# Designing a minibinder against Darcynin 1

The binder covers a surface of Darcynin 1 made of a helix, neighbouring strands and adjoining loops, where nonpolar side chains lie among polar and charged ones.

Target sequence: MEQTYTIFVLARATPAWLRLSRDEHKQFAKTEFANCLVDFPSVTLRLFDAEAFTSVCSDVFMFTAPSLPDYCAVMDRLRSSKVMTEPYFEFLETITSVEDTFRGMAENQRENHQ

Starting design, a helical minibinder of 82 residues: SAYPEETRRRFRPIVRRMSRSNLEFQIRNLKKALAGARAALARFSDPGAEGLSAEEVARERARFRRIIAEFEEVIAQLEAEL

In silico complex, binder last:
């Protein structure tokens, strides 16, 4: 069975992104992010606003991918878009992970008596 | 305009027209993750350190060996494109 990776990219929005209106942000997400993903249906992307909670980054890009080559293709499209060419975001840190489903959470619930 | 070449195997090939800077960005991050996976595998050789049975340790070691192999393969493919 193929492993599914969860990849977090910590990013900082640039002044160019911040000058866009809320409608322009929504339109960019509907078109440009969708275009990066359209050929790779197994790859998901969610964007999280972190600005209120940390000074480390303004946004977190969360990718899920069962295929590293497909993730790499999506990331290449994203880095070739206005996300990086304008730029709208600076990528600061990439954190690659796998779900910890075999070591901890379900085992703890079943083995409370030990 | 040119289309990316595709392998007819079950997996989509890595795009050959990725720029050098994108290749280097991705290789750097994949190598960091690979180092982490190798460290995790090494930690599972320490009996009892995490409270796992021998069978659980063997299962986690097998899991991380598969992860390491996939990262190594993808990194090699990207490096061949430089």
């Amino acid at each position: 069975m193929e492993q599914t990776y969860t990849i977090f990219v910590l990013a900082r929005a640039t002044p160019a992104w911040l000058r866009l209106s809320r409608d322009e942000h929504k339109q960019f997400a509907k078109t440009e992010f969708a275009n990066c993903l359209v050929d790779f249906p197994s790859v998901t992307l969610r964007l999280f606003d972190a600005e209120a909670f940390t000074s480390v980054c303004s946004d977190v890009f969360m990718f899920t991918a069962p295929s590293l080559p497909d993730y790499c293709a999506v990331m290449d499209r994203l880095r070739s878009s206005k996300v990086m060419t304008e730029p709208y975001f600076e990528f600061l840190e990439t954190i690659t992970s796998v779900e910890d489903t075999f070591r901890g959470m379900a085992e703890n619930q079943r083995e409370n008596h030990q | 305009s040119a289309y990316p070449e595709e392998t007819r195997r079950r997996f989509r090939p890595i795009v050959r027209r990725m720029s050098r800077s994108n290749l280097e960005f991705q290789i750097r991050n994949l190598k960091k993750a690979l180092a982490g996976a190798r460290a995790a595998l090494a930690r599972f050789s320490d009996p009892g350190a995490e409270g796992l049975s021998a069978e659980e340790v063997a299962r986690e070691r097998a899991r991380f060996r598969r992860i390491i192999a996939e990262f190594e393969e993808v990194i090699a493919q990207l490096e061949a494109e430089l």

All structures here, and all verdicts on whether binding rises, falls or holds, are computed rather than measured. Each variant alters the binder of the working design, the best so far, and is compared with it. A change is carried forward only if it improves the prediction.

1. What happens to binding if we change Glu50 to Phe? Result: it is predicted to stay roughly unchanged. In a binder loop, Glu50 forms a salt bridge with target Arg103, whereas Phe finds no lasting partner. The bridge therefore seems to contribute little.

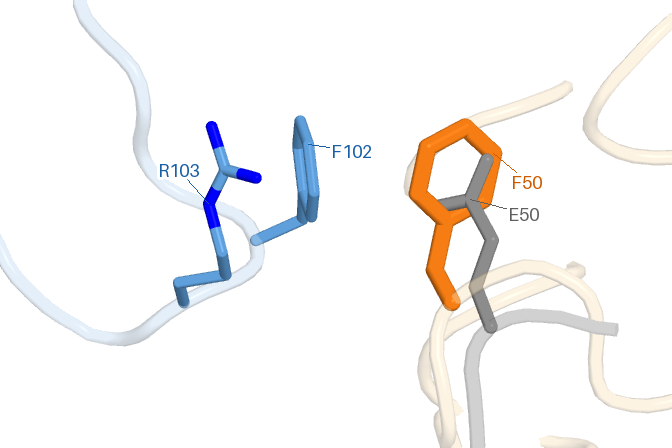
Glu50 to Phe, with the old side chain in gray, the new one in orange, and target Phe102 and Arg103 in blue. The close-ups each come from a single predicted structure, whose polar contacts are dashed; some don't hold up in repeat predictions, and the text doesn't count them.

2. Would changing Glu60 to Lys hurt how the binder sticks? Result: yes, it is predicted to hurt. Glu60, in helix 3, only grazes target Phe102, and Lys makes no stable contact. So small a loss explains little, though a positive charge may be unwelcome near target Arg103.

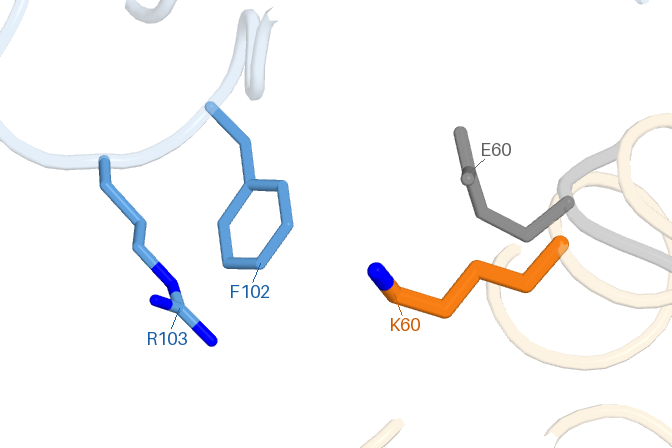
Glu60 to Lys, with target Phe102 and Arg103.

3. Is the interaction likely to be reinforced by changing Phe71 to Met? Result: no, it is expected to remain as it is. From helix 3, the ring rests against target Tyr5, Leu68 and Thr96, while Met keeps only Leu68. Binder Val74 also loses touch with Leu68, and binder Glu60 gains a hydrogen bond to target Thr101. A flexible nonpolar side chain appears sufficient here.

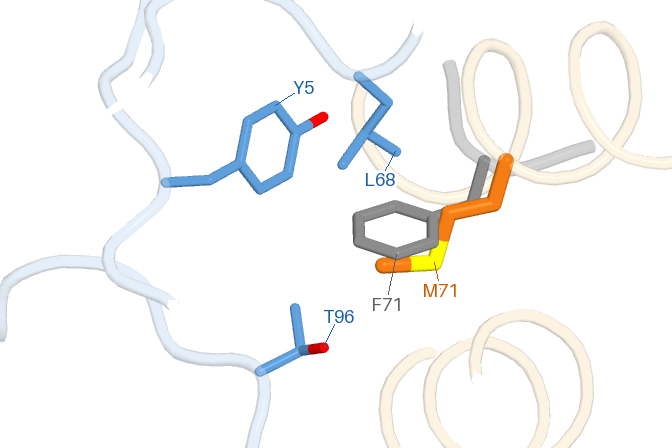
Phe71 to Met, with target Tyr5, Leu68 and Thr96.

4. Assume Phe44 is changed to Tyr. Is binding predicted to drop? Result: no, it is predicted to stay level. Phe44, in helix 2, has no regular partner on the target. Tyr reaches target Phe102, and binder Arg63 settles against target Gln3, but these additions bring no evident benefit.

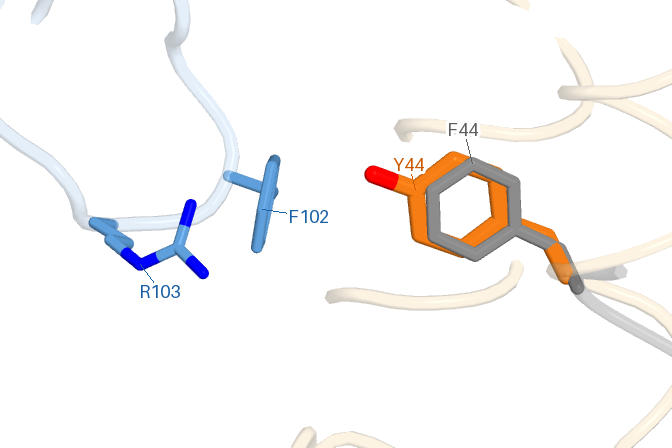
Phe44 to Tyr, with target Phe102 and Arg103.

5. Does changing Arg12 to Tyr do anything to binding at all? Result: not really, it is modelled as neutral. Arg12, in helix 1, lies near the like charge of target Arg77. Tyr removes that pairing and forms no lasting contact, which suggests that any repulsion is mild.

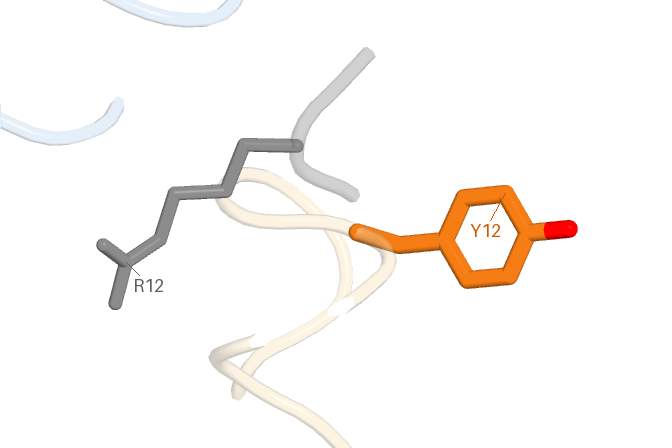
Arg12 to Tyr, with the old binder laid onto the new pose and no target residue close enough to draw.

6. What happens to binding if we change Val74 to Leu? Result: very little, according to the prediction. Either side chain in this helix 3 position meets target Leu68 and Pro69, and binder Leu52 now touches target Phe102. The nonpolar patch seems to accept the extra bulk without rewarding it.

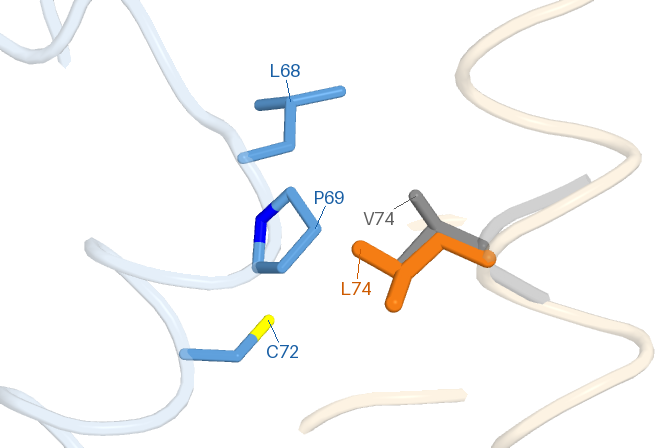
Val74 to Leu, with target Leu68, Pro69 and Cys72.

7. Would changing Lys32 to Arg hurt the binder's hold? Result: no, no real effect is expected. This helix 2 position keeps its salt bridge with target Glu93 but loses a hydrogen bond to the backbone of target Thr94. Preserving the charge may be enough, although no uncharged replacement tests that idea.

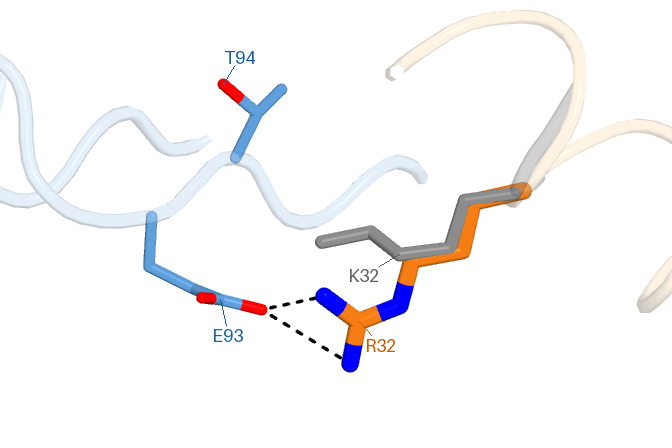
Lys32 to Arg, with target Glu93 and Thr94.

8. Is the interaction likely to be reinforced by changing Arg63 to Glu? Result: no, it is predicted to be undermined. From helix 3, Arg63 hydrogen-bonds to target Gln3 and the backbone of target Glu99, and lies against target Val98. Glu merely brushes Gln3, and a new contact between binder Leu52 and target Phe102 does not compensate. Being shorter, negative and unable to donate hydrogen bonds, the Glu side chain probably cannot span this site as Arg does.

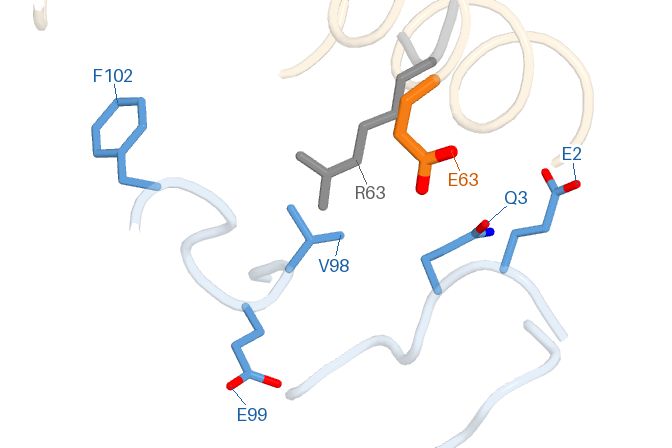
Arg63 to Glu, with target Gln3, Val98 and Glu99 among the residues drawn.

9. Assume Glu70 is changed to Gln. Is binding predicted to drop? Result: no, it is predicted to hold steady. This helix 3 residue retains its hydrogen bond to target Tyr5, though it stops packing against that ring and target Leu68. The negative charge appears unnecessary, since an amide can also supply the bond.

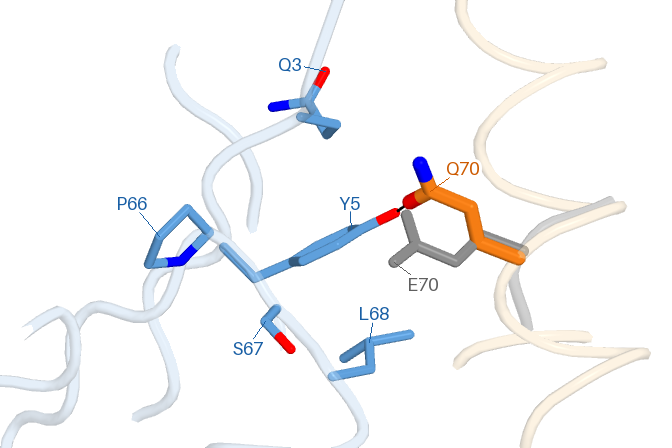
Glu70 to Gln, with target residues including Tyr5 and Leu68.

10. Does changing Leu78 to Val affect binding at all? Result: not really, the computed effect is neutral. Both side chains only skim target Cys72 from helix 3, while binder Leu30 gains contact with that cysteine. Such a marginal position plausibly tolerates a smaller residue.

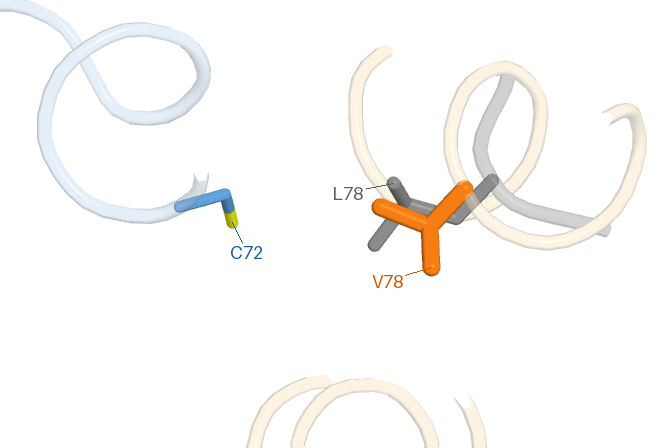
Leu78 to Val, with target Cys72.

11. What happens to binding if we change Arg12 to His? Result: predicted binding is about the same. The positive charge near target Arg77 gives way to a faint contact with target Asp70. Binder Arg16 also gains a salt bridge to target Asp76 and a hydrogen bond to target Ser80. These polar contacts may barely repay the cost of displacing water.

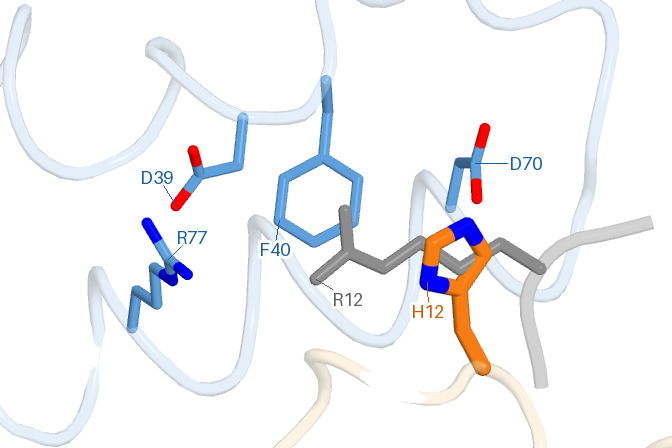
Arg12 to His, with target Asp39, Phe40, Asp70 and Arg77.

12. Would changing Phe25 to Val hurt how the binder sticks? Result: yes, it is predicted to hurt severely. From helix 2, Phe25 nestles against target Met75, Arg79 and Phe91. With Val, the binder cannot be placed reliably, so its new contacts are unknown. The small, branched side chain probably cannot fill the space between the target's helix and strand, and it is also less suited to a helix.

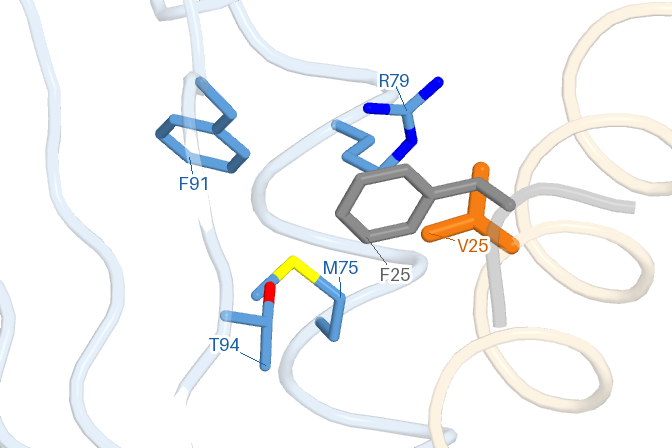
Phe25 to Val, laid onto the earlier design's pose, with target Met75, Arg79, Phe91 and Thr94.

13. Is the interaction likely to be reinforced by changing Gln26 to Asn? Result: yes, it is predicted to be reinforced, and this becomes the working design. In helix 2, Asn keeps both the packing and the backbone hydrogen bond with target Cys72, but gives up target Met75. Elsewhere, binder Arg8 now lies against target Glu2 and hydrogen-bonds to the backbones of target Gln3 and Pro66. The shorter amide may let the binder seat itself more favorably.

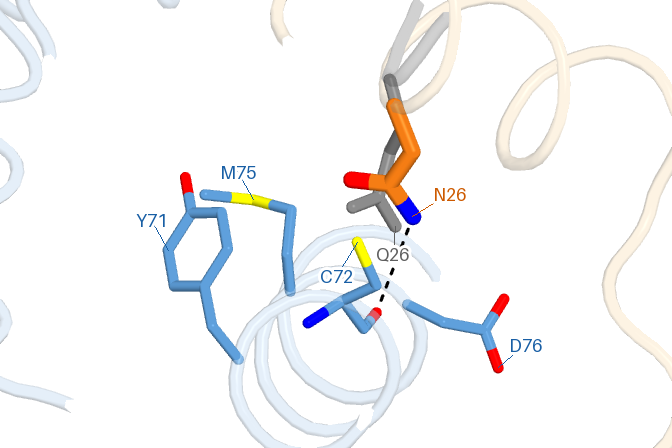
Gln26 to Asn, with target Tyr71, Cys72, Met75 and Asp76.

14. Assume Met18 is changed to His. Is binding predicted to drop? Result: yes, it is predicted to drop. Met18, in a loop, covers target Cys72 and Asp76. His stays against Asp76 and adds a hydrogen bond to it, but leaves Cys72, and binder Arg8 loses its recently gained contacts. A flexible nonpolar chain seems to fit better here than a polar ring.

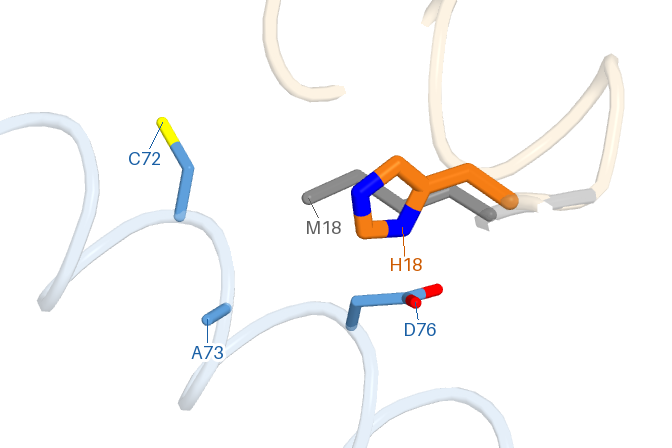
Met18 to His, with target Cys72, Ala73 and Asp76.

15. Does changing Ser1 to Pro do anything to binding? Result: not really, it is predicted to be neutral. Neither residue at the binder's tip engages the target consistently. Binder Arg63 loses its packing with target Val98 and a hydrogen bond to target Thr101, so these particular contacts appear dispensable.

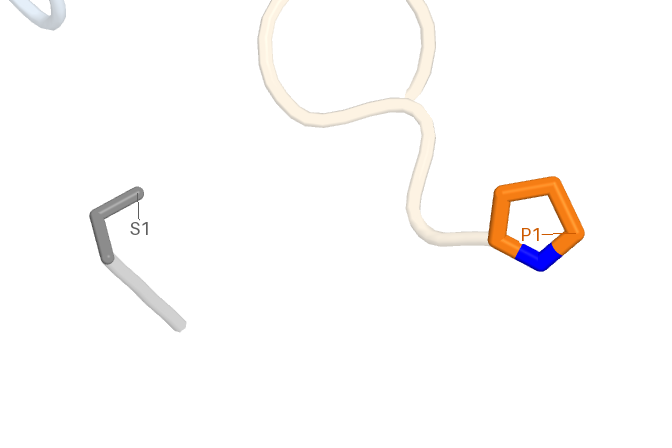
Ser1 to Pro, with the old binder laid onto the new pose and no target residue near enough to show.

16. What happens to binding if we change Gln77 to Leu? Result: it is predicted to improve, and the change joins the working design. Neither side chain in this helix 3 position makes steady contact with the target, but the binder shifts. Its Tyr3 and Thr7 meet target Pro69 and its Arg10 forms a salt bridge with target Asp70, while its Arg8 releases target Glu2, Gln3 and Pro66. The effect looks indirect, perhaps because Leu alters how the binder's helices fit together.

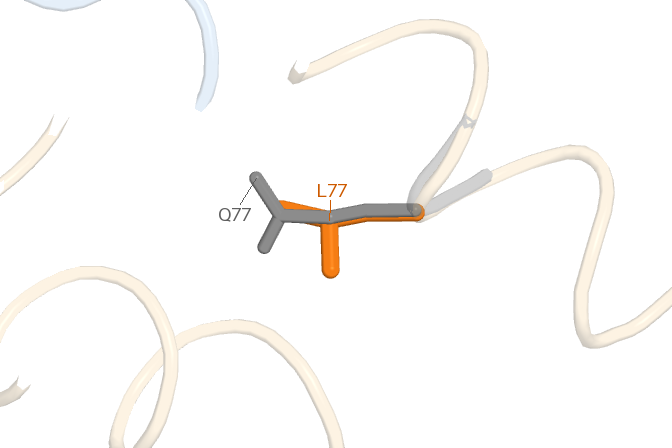
Gln77 to Leu, with no target residue close enough to draw.

The best design overall combines Gln26 to Asn with Gln77 to Leu. Its modelled interface is confident, and it is predicted to bind far better than the starting design.

Final sequence: SAYPEETRRRFRPIVRRMSRSNLEFNIRNLKKALAGARAALARFSDPGAEGLSAEEVARERARFRRIIAEFEEVIALLEAEL

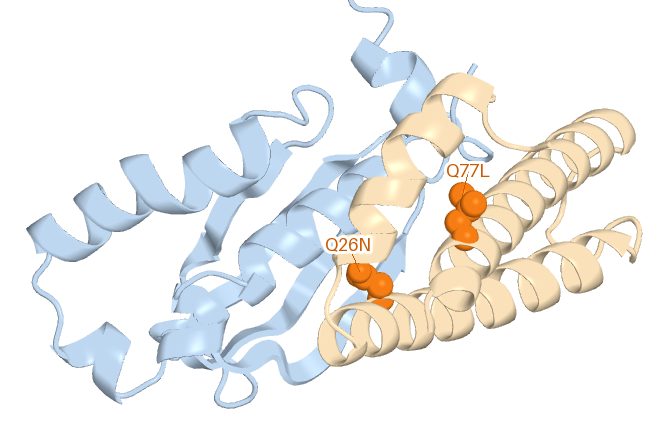
The final complex, with the target in pale blue, the binder in pale orange and the side chains that differ from the start as orange spheres.

Against this target, the predictions favor a large aromatic side chain at binder position 25, facing target Met75, Arg79 and Phe91. They also favor flexible, nonpolar Met at 18 and the short amide of Asn at 26, both against target Cys72, and Arg at 63 to hydrogen-bond with target Gln3 and the Glu99 backbone. Leu is preferred to Gln at binder position 77, apparently for its effect on the pose.

The supporting contacts allow some latitude in the binder: Lys or Arg at 32 for target Glu93, Glu or Gln at 70 for target Tyr5, and nonpolar residues at 71 and 74 for target Leu68. Binder Asn22 and Asn29 also supply hydrogen bonds, but their importance is untested. The predictions argue against shrinking Phe25 to Val, replacing Met18 with His, or reversing the charge of the binder's Glu60 or Arg63.